Engineer: One target methionine stands out at this site: the binder pairs a strand with its backbone and lays a tryptophan against its side chain. The target is the cell division protein SepF from a Thermoplasmatales archaeon, and the binder is a 79-residue minibinder.

Target sequence: MINMFGRQKKGYIDLEETGVEKKEEAKMYVRIAEVHKYEDLKELIKHVYEGNMLVMDISPVSADSIEVERIINEMKRVASDVNGDIVGIDRNRFMITPAGVKVDRRKLKTY

Starting binder: NEDEDEEALKILLSIMQVILQWARNYMRKKSKKTGKSYTPTVTLTVSEDGNDYYIRIKLKDEDGNEEVILIADLRFDKN

Computed backbone of the complex, before any changes:
């Protein structure tokens, strides 16, 4: 789970909480995160390679078209690597899905 | 803030469309493997401040066994 606002401390929680035995198990997790720069993708793509869905909010970087293009192209490669898909939810939000998801593009805008 | 709430709802509905498509596909594959029918339950819980959305999708088989197949804990910043 990527939860930029509901977690105690970013980073601390990631390491310490992985040692906690009690957790709710699921086959699929959906993570949402803001992307401020290309380098933020390093941590985010781990969720996709783990077989989870990721929602990227690129609003913070949307004015930098070169950076946006780099971000989108990288996530297209990540989606391809997992035989998944990337679809625009709206102008600033993209969802990356793992293999086995059928996204009906006729009902969603693609960016 | 009514405009911000409406925007968050539109985004949530778009996310819901994708996860429901995934869940239908997951159920179809699982039913093919197990020979069982499954009943999905989708729950959405919204925090008191309206910023956090907690989605769970569960499958219940014919024998009453339950499995959580999807967890989404989403936060939408309303500023």
């Amino acid at each position: 789970m990527i939860n930029m606002f509901g977690r105690q401390k970013k980073g601390y929680i990631d390491l310490e909480e992985t040692g906690v035995e009690k957790k709710e198990e699921a086959k699929m997790y959906v993570r949402i995160a803001e992307v401020h720069k290309y380098e933020d993708l390093k941590e985010l793509i781990k969720h996709v390679y783990e077989g989870n869905m990721l929602v990227m909010d690129i609003s913070p970087v949307s004015a930098d078209s070169i950076e946006v293009e780099r971000i989108i192209n990288e996530m297209k490669r990540v989606a391809s690597d997992v035989n998944g898909d990337i679809v625009g939810i709206d102008r600033n939000r993209f969802m990356i899905t793992p293999a086995g998801v059928k996204v009906d593009r006729r009902k969603l805008k693609t960016y | 803030n009514e405009d911000e709430d409406e925007e968050a709802l539109k985004i949530l509905l778009s996310i819901m469309q994708v996860i429901l498509q995934w869940a239908r596909n997951y159920m179809r594959k699982k039913s093919k493997k197990t020979g069982k029918s499954y009943t999905p339950t989708v729950t959405l819980t919204v925090s008191e401040d309206g910023n956090d959305y907690y989605i769970r999708i569960k499958l219940k088989d014919e024998d009453g066994n339950e499995e959580v197949i999807l967890i989404a804990d989403l936060r939408f910043d309303k500023n």

How do they fit together?

Analyst: The binder's third strand runs along the target's K27 to I32, which includes that methionine, M28. Its first helix lies across the target's M53, V55 and M95. Every structure and outcome here comes from a computer model, and none is measured in an assay.

Engineer: The first round changes I to V at position 11. What does that do?

Analyst: This helix isoleucine rests against the target's R93. Predicted affinity is essentially unchanged, so the starting design stays. Valine still reaches R93, and binder V18 adds a contact with target V103. The extra carbon of isoleucine seems dispensable.

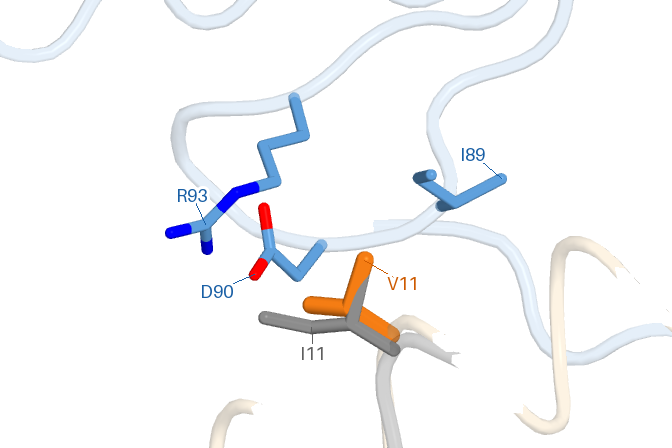
I to V at position 11 near target I89, D90 and R93, with the old side chain gray, the new one orange and target residues blue. Each close-up shows one of several predicted models, with close polar atoms joined by dashes; the text follows the consensus of the predictions, so the two can differ.

Engineer: What about L to K at position 70?

Analyst: The leucine, on the third strand, sits against the target's M28 and V30. Predicted affinity decreases sharply, and the model cannot place the binder with confidence. Lysine probably suits this nonpolar spot poorly, since burying a charge is costly.

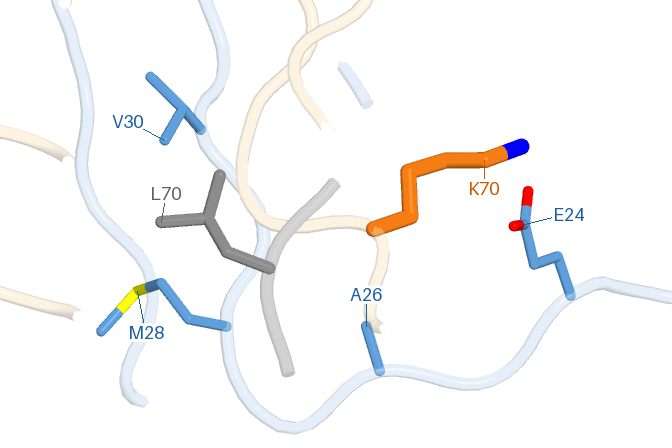
L to K at position 70, overlaid on the earlier pose, with target E24, A26, M28 and V30.

Engineer: And I to E at position 69?

Analyst: Its backbone forms hydrogen bonds with the target's K27 and M28. With glutamate, predicted affinity decreases. The binder shifts, losing the bond to M28 and the contact of its Y26 with K27, while its I19 meets target V30. Glutamate favors strands less than isoleucine does, which may loosen the pairing.

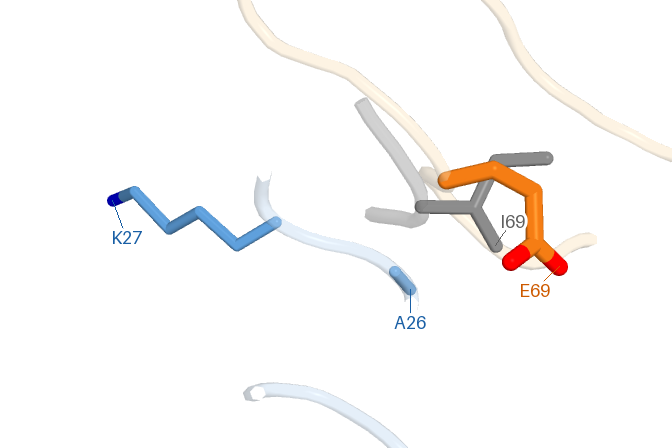
I to E at position 69, beside target A26 and K27.

Engineer: Suppose we combine L to I at position 74 with R to N at position 75.

Analyst: On the same strand, L74 leans on the target's I32, and R75 only grazes it. The pair decreases predicted affinity. I74 still meets I32, but N75 has no lasting contact, and the binder moves, separating its R56 and I71 from target E24. That movement may explain the loss, though neither change can be singled out.

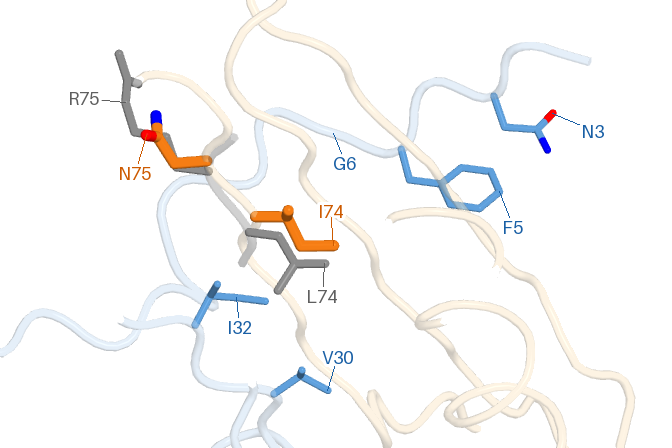
L to I at position 74 and R to N at position 75, with target residues including V30 and I32.

Engineer: How does I to V at position 69 fare?

Analyst: This is again the isoleucine paired with the backbone of target K27 and M28. Predicted affinity decreases. Valine keeps both bonds and suits strands well, so the contacts offer no explanation. Taken with the glutamate result, it suggests that isoleucine's particular size and shape matter.

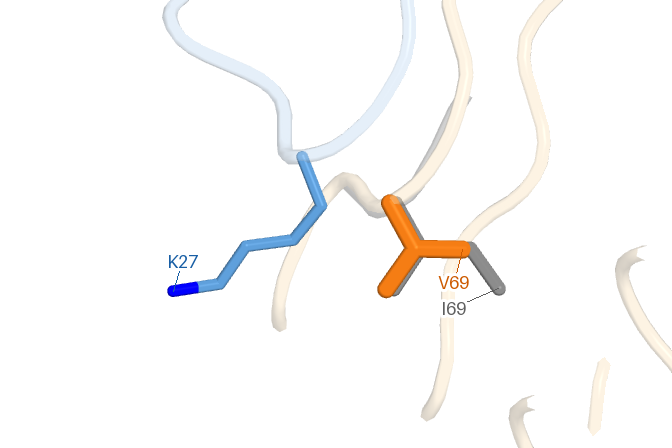
I to V at position 69, beside target K27.

Engineer: Next is I to N at position 71.

Analyst: I71 touches the target's E24, A26 and Y29, and its backbone bonds to M28 and V30. There is a large decrease in predicted affinity. Asparagine keeps the backbone bonds and the A26 and Y29 contacts, but loses E24. New contacts elsewhere, including a salt bridge from binder E67 to target K27, do not compensate. A polar amide probably covers this surface less well than a branched hydrocarbon.

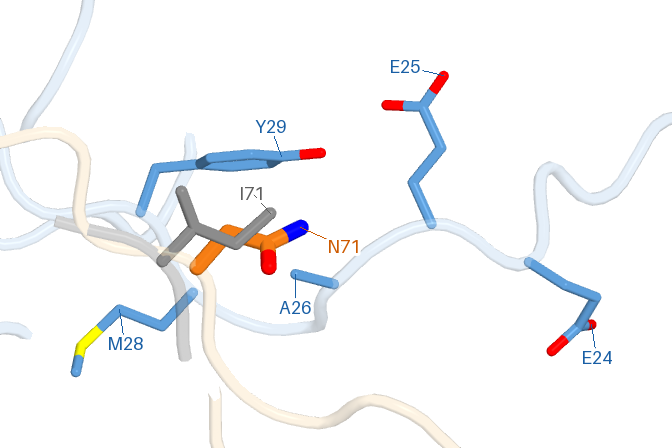
I to N at position 71, with target E24, A26, M28 and Y29.

Engineer: What happens with A to I at position 8?

Analyst: That helix alanine has no consistent contact with the target. Predicted affinity increases, making this the best design so far. Isoleucine makes no consistent contact either, so the interface does not explain the gain. Better packing within the binder is one possibility.

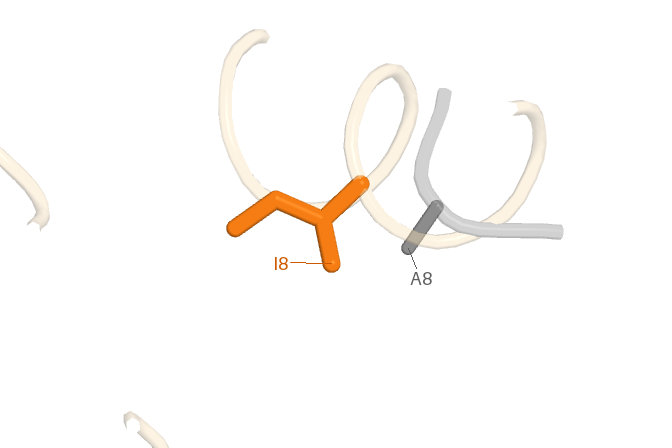
A to I at position 8, with no target residue near enough to draw.

Engineer: Building on that, what about E to A at position 48 with F to L at position 76?

Analyst: Both lie in binder loops: E48 has no regular target partner, while F76 rests on the target's I32. Together they increase predicted affinity, and both are carried forward. A48 stays out of contact, L76 only brushes I32, and binder I11 gains target I89. The helix may settle better, but the credit cannot be divided.

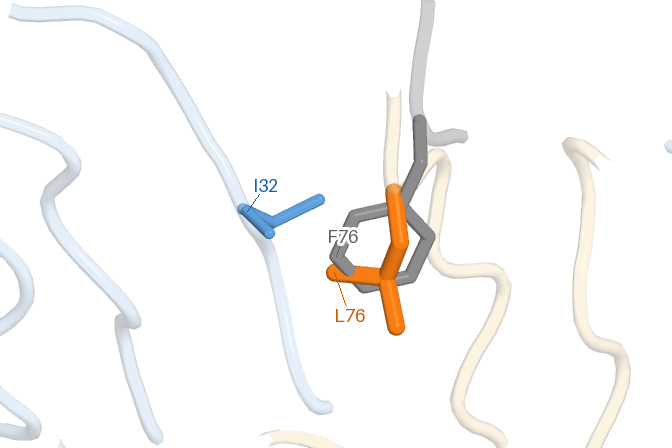
F to L at position 76, beside target I32.

Engineer: And S to F at position 14?

Analyst: The serine sits on the helix against the target's I89. Predicted affinity increases, and F14 joins the best design so far. The ring spans target V87, I89 and M95, and binder E67 forms a salt bridge with target K27. Phenylalanine likely buries a hydrophobic patch that the small, polar serine leaves mostly uncovered.

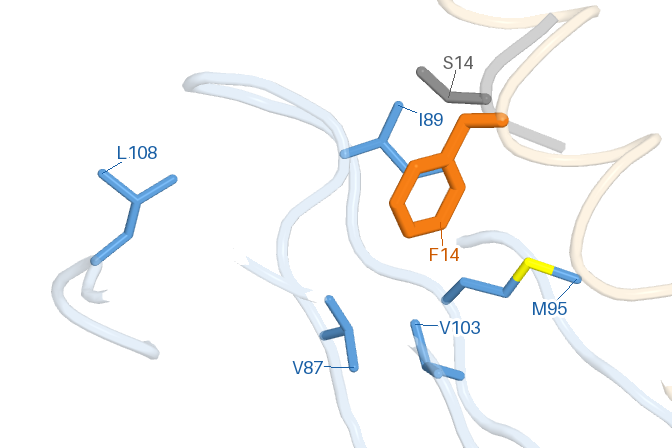
S to F at position 14, with target V87, I89, M95, V103 and L108.

Engineer: What does Q to R at position 21 give?

Analyst: This helix glutamine lies against the target's K102 and hydrogen bonds to its backbone. Arginine decreases predicted affinity. It only skims K102 and D104, and although binder I15 gains target I89, binder N25 loses its bond to the backbone of target G100. Glutamine's amide seems to have the right reach to hold this loop.

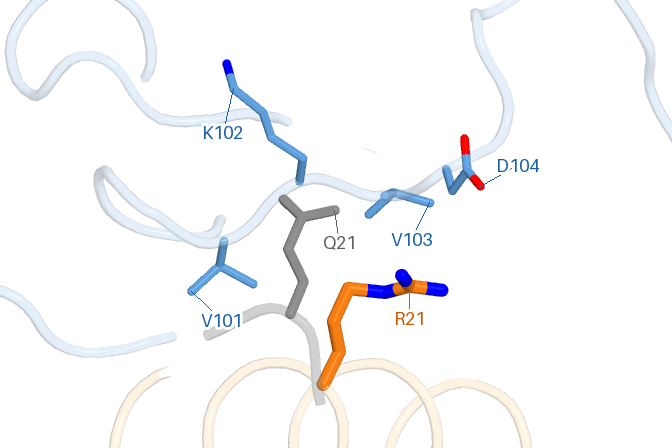
Q to R at position 21, along target V101 to D104.

Engineer: Take L to F at position 70 together with L to A at position 74.

Analyst: L70 covers the target's M28 and V30, and L74 its I32. Predicted affinity decreases steeply, with no reliable placement of the binder. A ring might crowd the first site and alanine might leave a gap at the second, but this round cannot separate them.

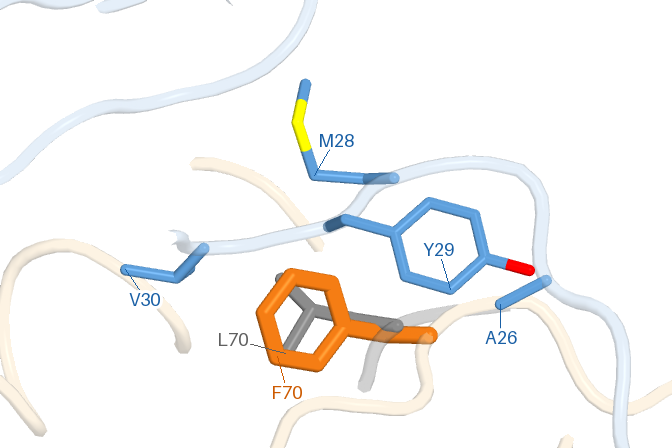
L to F at position 70, overlaid on the earlier pose, with target A26, M28, Y29 and V30.

Engineer: What if Q to R at position 21 comes with R to Q at position 56?

Analyst: Q21 holds the target's K102 backbone, and R56, on the second strand, forms a salt bridge with target E24. The result is a decrease in predicted affinity. R21 now makes a salt bridge to target D104, and binder D73 bonds to the backbone of target V30, but Q56 has no stable partner. The gains apparently do not repay the losses. Since R21 also does worse alone, the cost of Q56 is unclear.

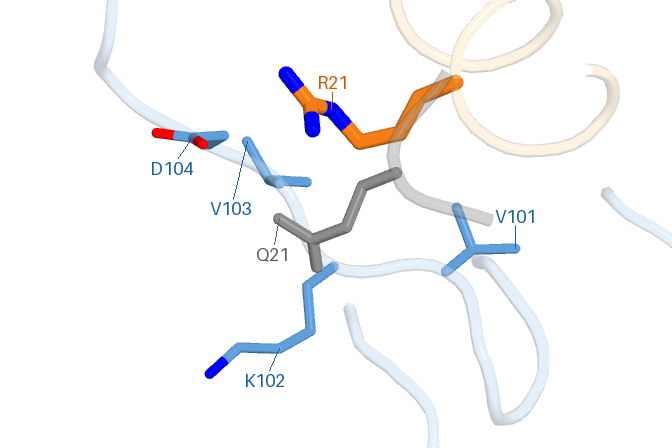
Q to R at position 21, with target V101, K102, V103 and D104.

Engineer: Now W to F at position 22, plus R to Y at position 56.

Analyst: The helix tryptophan touches the target's K27, M28, M53 and V101, while R56 pairs with target E24. Predicted affinity decreases greatly. F22 keeps its other partners but loses K27, Y56 trades the salt bridge for contact with target V20, and binder I15 leaves target V55. The smaller ring, the missing charge or both could be responsible.

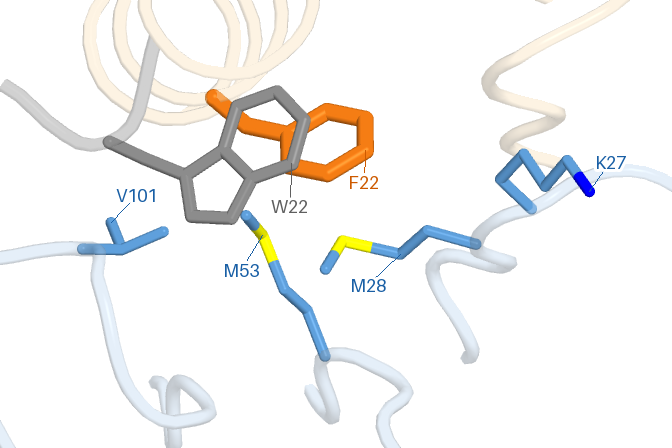
W to F at position 22, with target K27, M28, M53 and V101.

Engineer: How about Y to R at position 26?

Analyst: The tyrosine, further along the helix, lies against the target's K27. Here predicted affinity decreases. Arginine finds no steady partner, and the salt bridge between binder E67 and K27 disappears. A ring can support lysine's hydrocarbon stem, whereas another positive charge probably repels it.

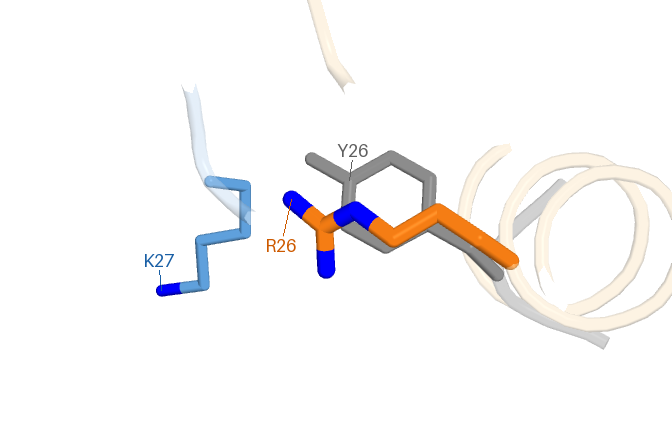
Y to R at position 26, beside target K27.

Engineer: And D to I at position 73?

Analyst: This third-strand aspartate has only glancing contact with the target's V30 and I32. Predicted affinity decreases by a wide margin. I73 makes a backbone hydrogen bond with V30, but the binder shifts. The new bond does not account for the loss; perhaps the shift worsens the overall fit.

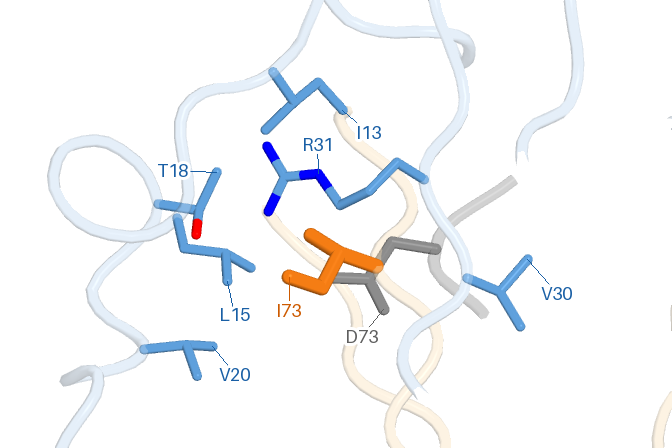
D to I at position 73, with target residues including V20, V30 and R31.

Engineer: Consider F to Y at position 14 with Q to M at position 21.

Analyst: F14 covers the target's V87, I89 and M95, and Q21 bonds to its K102 backbone. The combination decreases predicted affinity. Y14 keeps V87 and I89 but exchanges M95 for target L108. M21 touches target V103, and its side chain cannot supply glutamine's hydrogen bond. That missing bond or the added hydroxyl on a nonpolar patch could be the cause.

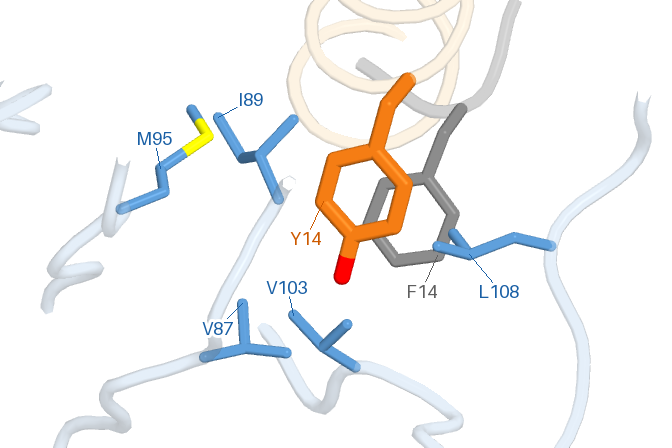
F to Y at position 14, with target V87, I89, M95, V103 and L108.

Engineer: What about Q to W at position 21?

Analyst: The starting point is again glutamine, resting on and bonded to the target's K102. With tryptophan, predicted affinity decreases. The large ring hardly reaches K102. Every replacement here loses the backbone bond, which suggests that it matters more than bulk.

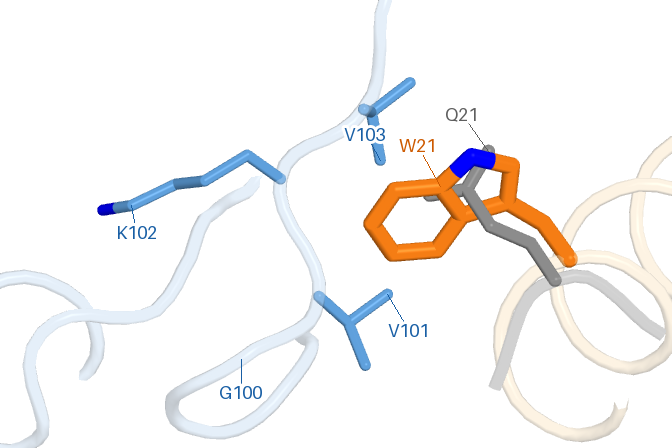
Q to W at position 21, along target G100 to V103.

Engineer: And L to F at position 70 by itself?

Analyst: The leucine nestles against the target's M28 and V30. Predicted affinity decreases drastically, and the model again finds no trustworthy arrangement. So this change is enough for a large loss without alanine at 74. With lysine faring similarly, the site seems to need leucine's shape as well as its nonpolar character.

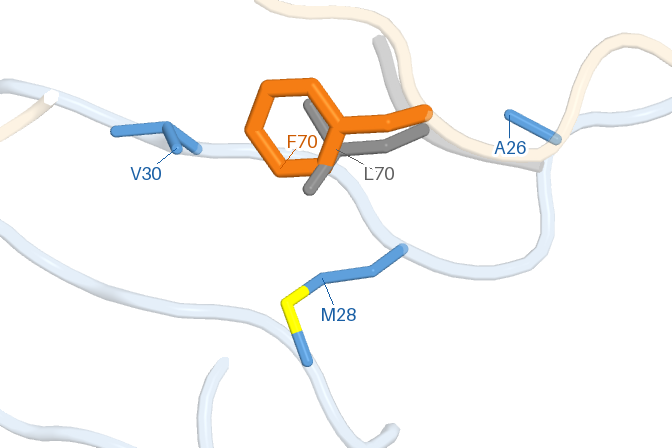
L to F at position 70, overlaid on the earlier pose, with target A26, M28 and V30.

Engineer: Which design comes out best overall?

Analyst: The one from round nine, carrying I8, F14, A48 and L76. Its predicted affinity is far above that of the start, and its interface is modelled with confidence.

Final binder: NEDEDEEILKILLFIMQVILQWARNYMRKKSKKTGKSYTPTVTLTVSADGNDYYIRIKLKDEDGNEEVILIADLRLDKN

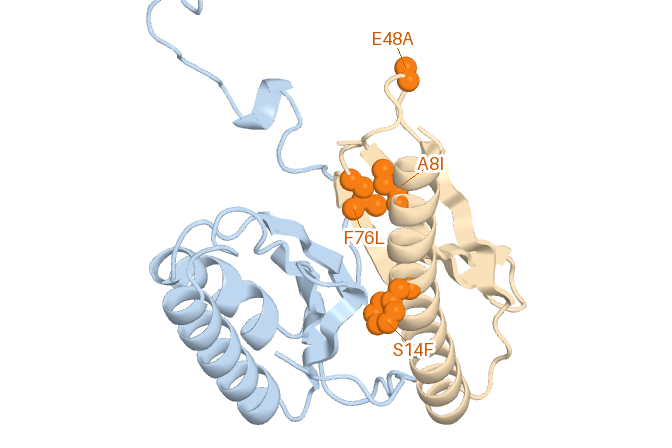
The final complex, with the target pale blue, the binder pale orange and side chains that differ from the start as orange spheres.

Engineer: So what does this target want from a binder?

Analyst: The predictions favor a strand paired with the target's K27 to V30, carrying isoleucine at 69 and 71 and leucine at 70, with aspartate kept at 73. On the helix, they favor phenylalanine at 14 over target V87, I89 and M95, glutamine at 21 for the K102 backbone, and tyrosine at 26 against K27. Binder W22, R56 and L74 also carry the interface, though they are only ever changed in pairs. Isoleucine at 8 helps without steady target contact, and position 11 accepts isoleucine or valine.

They disfavor lysine or phenylalanine at 70, asparagine at 71 and isoleucine at 73 most strongly. Also avoid glutamate or valine at 69, a positive charge at 26, and trading the hydrogen bond at 21 for charge or bulk.